# Reading a nanobody interface on a bacterial DUF3253 protein

The surface this nanobody covers is mostly helical. It lies near the start of the target, a bacterial DUF3253 domain-containing protein, where alanines and leucines sit among glutamine and glutamate side chains.

Target sequence: MHPSDPQIEAALLALIAQRGHRASACPSEVARALSPDDWPVLMPRVRQVAGQLAQSGMLDISQGGQSVSPSTLPHGPWKGPIRVRLPRAT

Starting nanobody: QVQLVESGGGSVQAGGSLRLSCAASGQTSSILQMGWFRQAPGKEREGVAALVPGVRRAYYADSVKGRFTVSLDNAKNTVYLQMNSLKPEDTALYYCAAGNNIAFFEFSPETAQYWGQGTQVTVSA

The two are predicted to dock like this:
Amino acid sequence: MHPSDPQIEAALLALIAQRGHRASACPSEVARALSPDDWPVLMPRVRQVAGQLAQSGMLDISQGGQSVSPSTLPHGPWKGPIRVRLPRAT
Amino acid sequence: QVQLVESGGGSVQAGGSLRLSCAASGQTSSILQMGWFRQAPGKEREGVAALVPGVRRAYYADSVKGRFTVSLDNAKNTVYLQMNSLKPEDTALYYCAAGNNIAFFEFSPETAQYWGQGTQVTVSA
């Protein structure tokens, strides 16, 4: 069975909750947990779901240690490494 | 460790409603997901509904979407399952489950670390 977008979302949210506010995580951990035998094939969907969550304020994305603004996020798959983390409290 | 105690099971006629509760105690800070599984006689234990407490997002098996609602009272460390429009095929032993496996929403029992004792739900035609 292929992981669904809700399953990817739930895993991303659980991963950042596990790391807490002082750490980030690599989204490949989600792909490896859900599709261990072919996880790289899942990565574009994982990144896309992460971007959607960031636009809705449920997680933050960073590259090279810098937060990526939701207003500049691409609507499709990303290039290059990203990290995900809990959003800052408001 | 973590203890999970279910309550609220019982007998109801088809179309009725029940509300299950699961109180968590102990080292609850280690829990990343909480949810409900069920096991009917002669069947495998299957996932019903789950949530990620830290972000207040809920997930459901297709067979219960629109009828069941999972929710959390963070102050009481208690998860609820509101079951509406119950059918005879919902008859099962319902288990509260919790864990810290990020694949928990796949609803495989192997992803749960803690289990309650179960509470029986019986729905008559």

Structures and outcomes here are computed, with each mutation's effect inferred from how a modelled interface is rated, and nothing is measured. Numbering is sequential along each chain, without an antibody scheme. Mutations are always in the nanobody, and each design is compared with the parent sequence, the best so far.

## Phenylalanine in place of Tyr59, leucine in place of Phe105

Tyr59, in CDR2, hydrogen-bonds to the target's Glu9 and rests against Ala10. Phe105, in CDR3, covers the target's Pro6, Gln7 and Ala10. Computed binding goes down sharply, and no reliable pose emerges. Losing either the hydroxyl at 59 or the ring at 105 could be responsible.

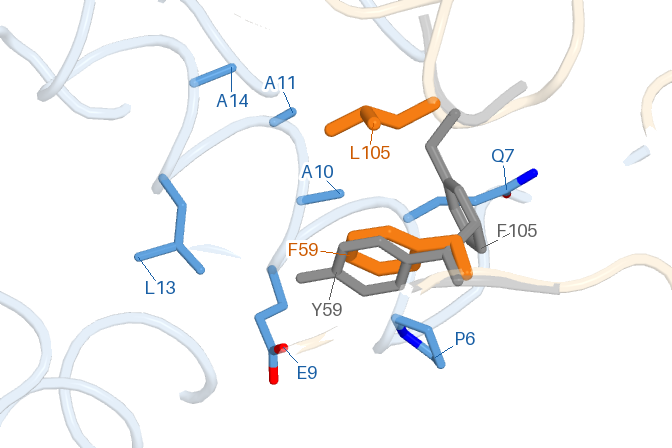
Phe59 and Leu105 overlaid on the parent pose near target Glu9 and Pro6, with old side chains gray, new ones orange and target residues blue. Throughout, dashed lines are the polar contacts of just the one model drawn; the discussion ignores those that don't recur across predictions.

## Tryptophan in place of Val52, phenylalanine in place of Tyr59, isoleucine in place of Asn100, aspartate in place of Ile102

Val52 meets the target's Leu13 and Ala14, Tyr59 bonds to its Glu9, and Asn100 has no lasting contact. Ile102 nestles among target Ala11, Ala14, Leu15, Val30 and Ala33. The design badly underperforms in silico, its placement uncertain. A charge in that nonpolar patch is one plausible cause among several.

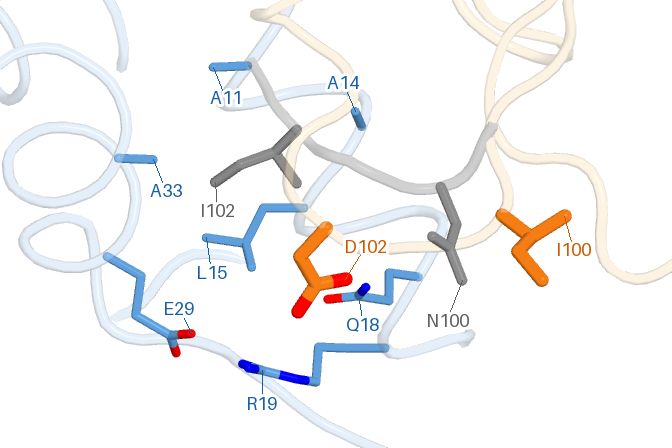
Asp102 and Ile100 overlaid on the parent pose near target Ala14, Leu15 and Gln18.

## Tryptophan in place of Ile102

Here only the isoleucine in the target's Leu15 and Val30 patch changes. The design comes out behind in the prediction, without a dependable pose. Tryptophan is also hydrophobic, so its size or shape is the likely problem.

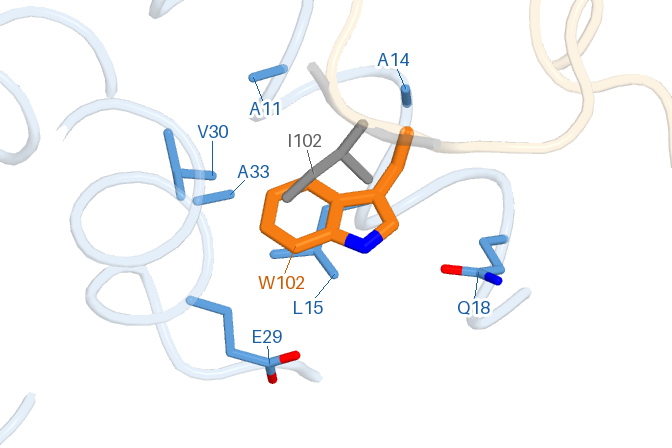
Trp102 beside target Ala14, Leu15, Val30 and Ala33.

## Glycine in place of Phe105

This removes the ring lying over the target's Pro6, Gln7 and Ala10. Computed binding goes down, and the model cannot place the nanobody firmly. Glycine offers no side chain and may also loosen CDR3.

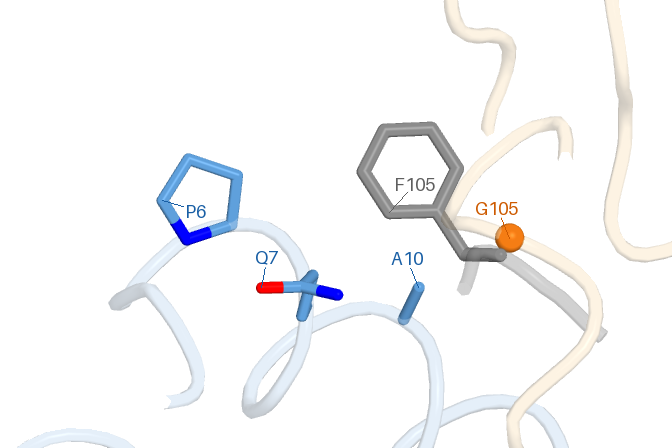
Gly105 near target Pro6, Gln7 and Ala10.

## Proline in place of Leu32, threonine in place of Tyr59, aspartate in place of Ala103, tyrosine in place of Phe105

Leu32, in CDR1, touches the target's Gln18, and Ala103 grazes its Ala33 and Leu34. Tyr59 and Phe105 cover target Glu9 and Pro6, respectively. The prediction puts this design far behind, with no settled pose. Threonine may be too short to reach Glu9, though no mutation is isolated.

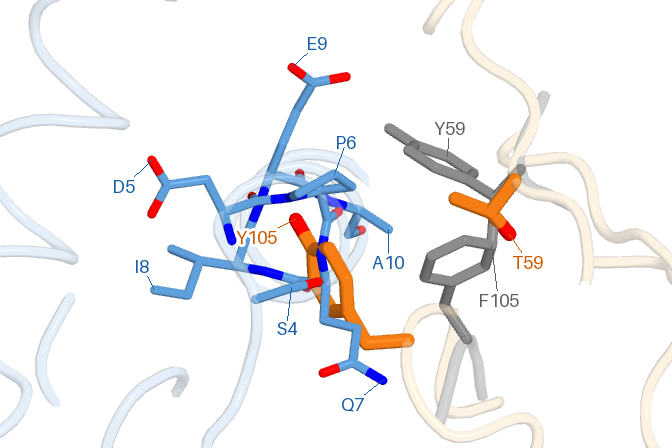
Tyr105 and Thr59 overlaid on the parent pose near target Pro6, Gln7 and Glu9.

## Isoleucine in place of Val52

Val52 sits against the target's Leu13 and Ala14. With isoleucine, the design outperforms in silico and becomes the parent sequence. Ile52 keeps those contacts and reaches target Ala10, suggesting that one extra carbon fills spare room.

Elsewhere, nanobody Phe107 settles on target Pro6 and Gln7, and Ser108 hydrogen-bonds to Gln7. Nanobody Val55 and Phe105 no longer contact the target steadily.

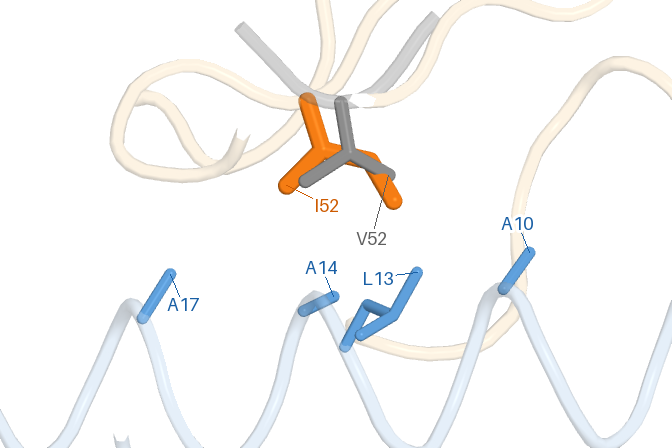
Ile52 with target Ala10, Leu13 and Ala14.

## Histidine in place of Arg57, glycine in place of Tyr59, valine in place of Ala103, leucine in place of Phe104

Arg57 forms a salt bridge with the target's Glu9, which Tyr59 also binds. Ala103 brushes target Leu34, and Phe104 touches Ala10. Computed binding drops steeply, leaving the pose unresolved. Removing both partners of Glu9 is a likely contributor.

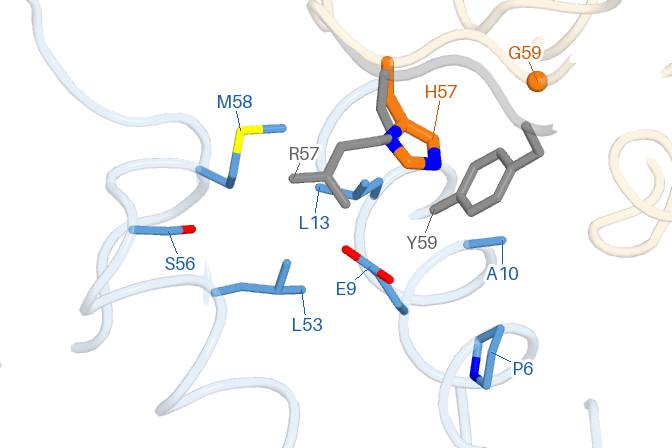
His57 and Gly59 near target Glu9, Ala10 and Leu13.

## Aspartate in place of Phe105

In this parent sequence, Phe105 has no persistent target contact. The design comes out far behind in the prediction and lacks a trustworthy pose. Contacts do not explain this, though the ring may support the shape of CDR3.

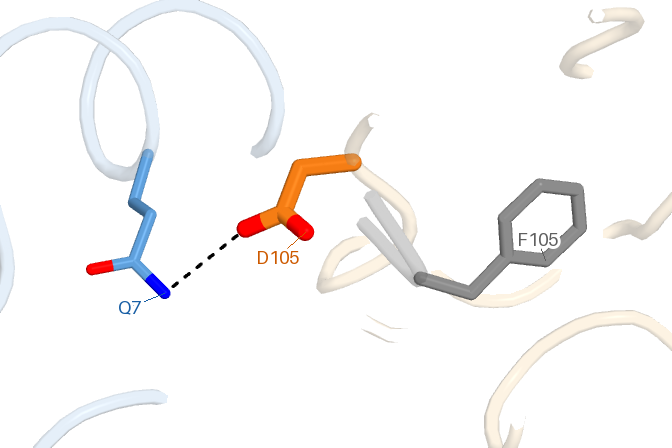
Asp105 near target Gln7.

## Phenylalanine in place of Ile52

Ile52 fits against the target's Ala10, Leu13 and Ala14. Computed binding goes down heavily, and no convincing pose remains. A space that suits isoleucine better than valine seems too tight for a rigid ring.

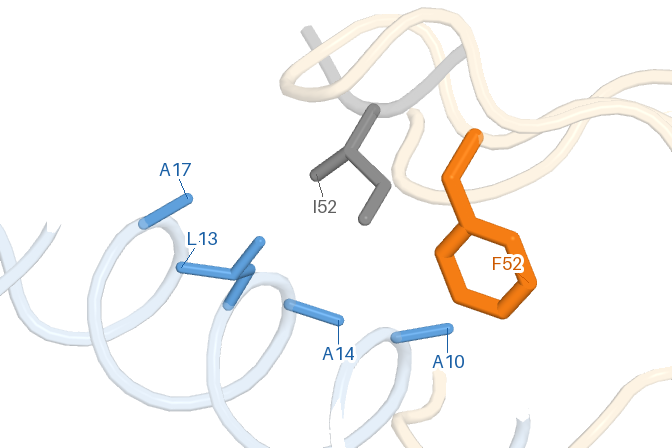
Phe52 beside target Ala10, Leu13 and Ala14.

## Valine in place of Leu32, tryptophan in place of Tyr59, tyrosine in place of Ala103, asparagine in place of Ser108

Leu32 touches the target's Gln18 and Ala103 skims its Leu34, while Tyr59 and Ser108 hydrogen-bond to its Glu9 and Gln7, respectively. This design underperforms in silico.

Val32 still meets target Gln18, Trp59 lies on Ala10 and Leu13, and Tyr103 bonds to the backbone of Ala33. However, the hydrogen bonds from 59 and 108 disappear, which may outweigh the gains.

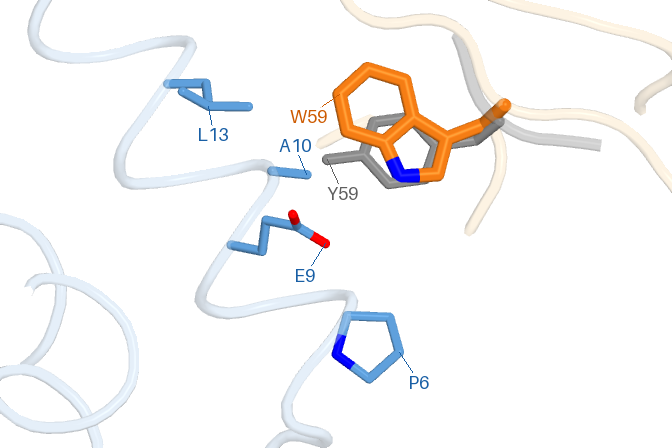
Trp59 near target Glu9, Ala10 and Leu13.

## Threonine in place of Ser108

Ser108 hydrogen-bonds to the target's Gln7. The mutation lowers computed binding. Thr108 makes no stable contact, and nanobody Phe107 leaves target Pro6 and Gln7 as Phe105 returns to Gln7. The added methyl group may shift the loop.

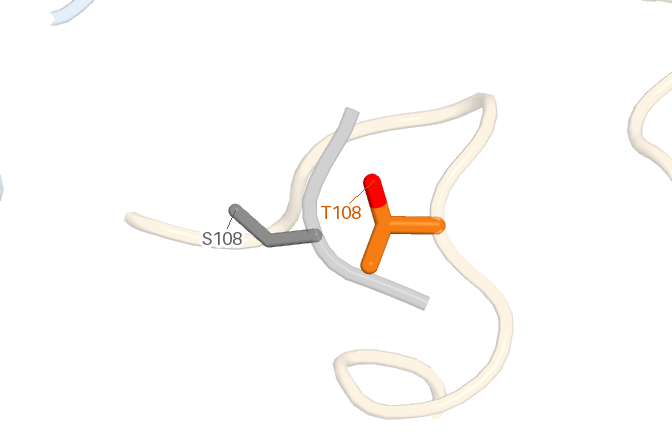
Thr108 with the parent nanobody overlaid on the new pose, and no target residue close enough to draw.

## Serine in place of Gly54

Gly54, in CDR2, only grazes the target's Leu86. The design comes out behind in the prediction. Ser54 brushes target Ala17, while nanobody Phe107 loses target Pro6 and Ser108 loses its bond to Gln7. Local contacts do not explain these distant changes.

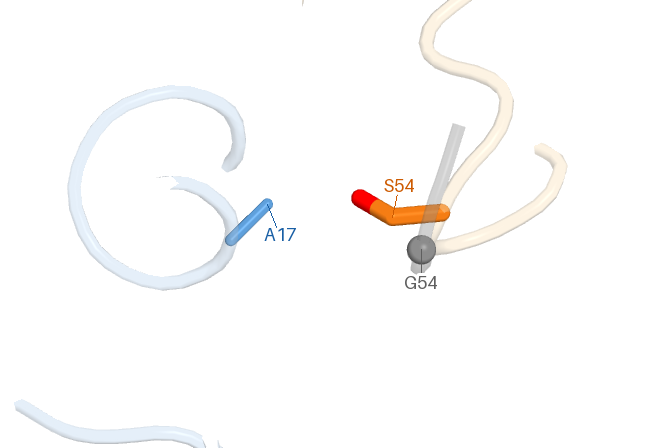
Ser54 near target Ala17.

## Lysine in place of Gly54, lysine in place of Arg57, asparagine in place of Phe104, aspartate in place of Gln113

Gly54 lightly touches the target's Leu86, Arg57 pairs with its Glu9, and Phe104 meets its Ala10. Gln113 has no regular contact. Computed binding goes up, and all four mutations enter the parent sequence.

Lys54 lies against target Ala17 and hydrogen-bonds to its backbone, Lys57 keeps the salt bridge, and Asn104 still touches Ala10. Nanobody Leu32 gains target Ala14 and Ala17, although Ser108 lets go of Gln7. Lysine's reach at 54 may help, but the credit cannot be divided.

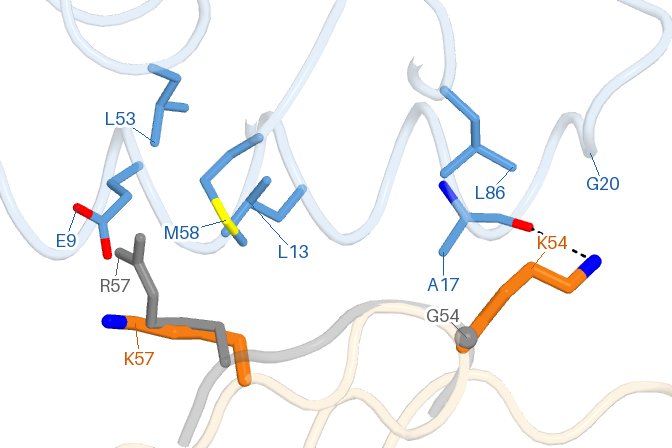
Lys57 and Lys54 with target Glu9, Leu13 and Ala17.

## Threonine in place of Ala103, aspartate in place of Phe105

Ala103 sits just within reach of the target's Leu34, and Phe105 has no consistent contact. In silico, the design underperforms by a wide margin, with no secure placement. Asp105 was costly alone earlier and may account for this.

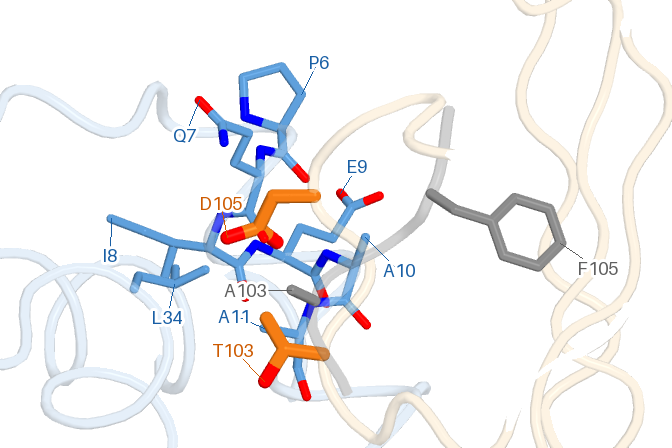
Thr103 and Asp105 overlaid on the parent pose near target Gln7, Ala10 and Leu34.

## Tyrosine in place of Ile52, leucine in place of Lys54, arginine in place of Lys57, leucine in place of Ile102

Ile52 and Ile102 cover the target's nonpolar patch around Ala14, Lys54 bonds to its Ala17, and Lys57 pairs with its Glu9. The design falls far behind in the prediction, its pose undetermined. Given the phenylalanine result, the ring at 52 is a likely culprit.

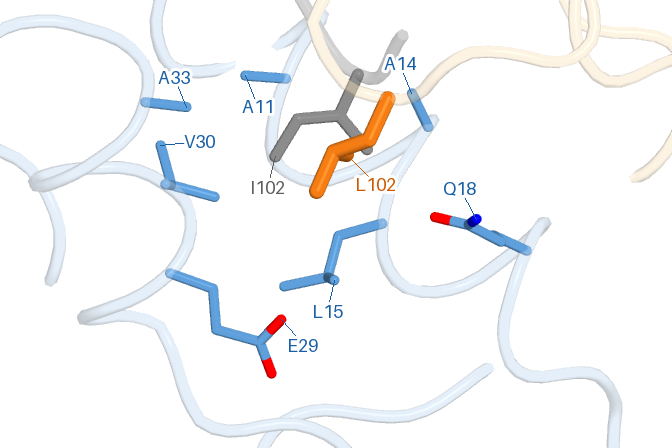
Leu102 near target Ala14, Leu15, Val30 and Ala33.

## Leucine in place of Glu106, serine in place of Thr111

Neither CDR3 residue touches the target steadily in the parent sequence. The design comes out ahead in the prediction, and both mutations are kept. The new residues make no lasting contact either, and nanobody Leu32 loses target Ala14 and Ala17, so contacts do not explain the gain.

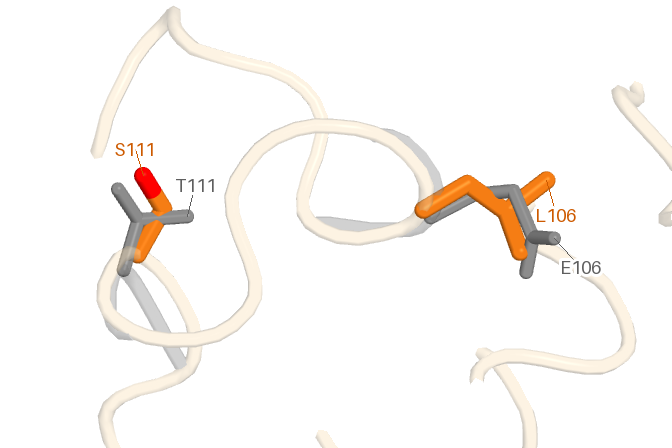
Leu106 and Ser111, with no target residue close enough to draw.

## Arginine in place of Val55

Val55, in CDR2, now rests on the target's Leu13. Computed binding is essentially unchanged, and the parent sequence stays. Arg55 reaches target Leu13, Ile16, Ala17, Leu86 and Pro87 and hydrogen-bonds to the backbone of Met58. The cost of immobilizing a long, charged side chain may offset these contacts.

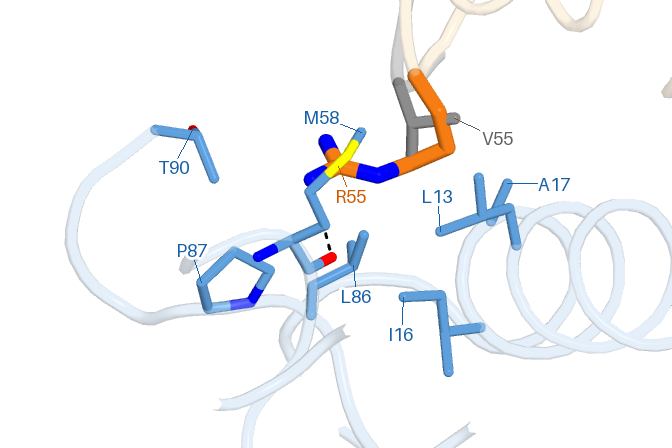
Arg55 among target Leu13, Ile16, Ala17, Met58, Leu86 and Pro87.

## What this target asks of a binder

The best design carries Ile52, Lys54, Lys57, Asn104, Leu106, Ser111 and Asp113. It far outperforms the start in silico, although its predicted interface is only moderately confident.

Final nanobody: QVQLVESGGGSVQAGGSLRLSCAASGQTSSILQMGWFRQAPGKEREGVAALIPKVRKAYYADSVKGRFTVSLDNAKNTVYLQMNSLKPEDTALYYCAAGNNIANFLFSPESADYWGQGTQVTVSA

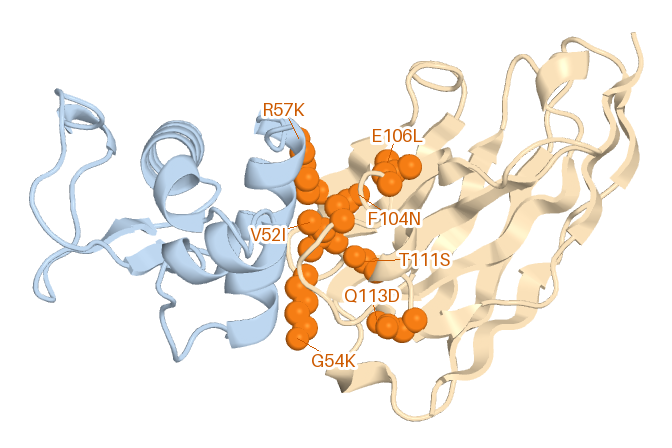
The final complex, with the target pale blue, the nanobody pale orange and side chains that differ from the start as orange spheres.

The predictions favor medium-sized aliphatic side chains on the target's nonpolar patch: Ile52 against Ala10, Leu13 and Ala14, and Ile102 against Ala14, Leu15, Val30 and Ala33. Aromatic replacements fare poorly at both positions.

Around that patch, the favored designs meet target Glu9 with a positive charge at 57 and the hydroxyl of Tyr59, although neither position is changed alone. In the final model, nanobody Lys54 lies on target Ala17, Leu32 on Gln18, and Phe107 on Pro6 and Gln7.

The predictions also favor keeping nanobody Phe105, even where it makes no steady contact, and avoiding threonine at 108 and serine at 54. As Arg55 shows, touching more of the target need not raise computed binding.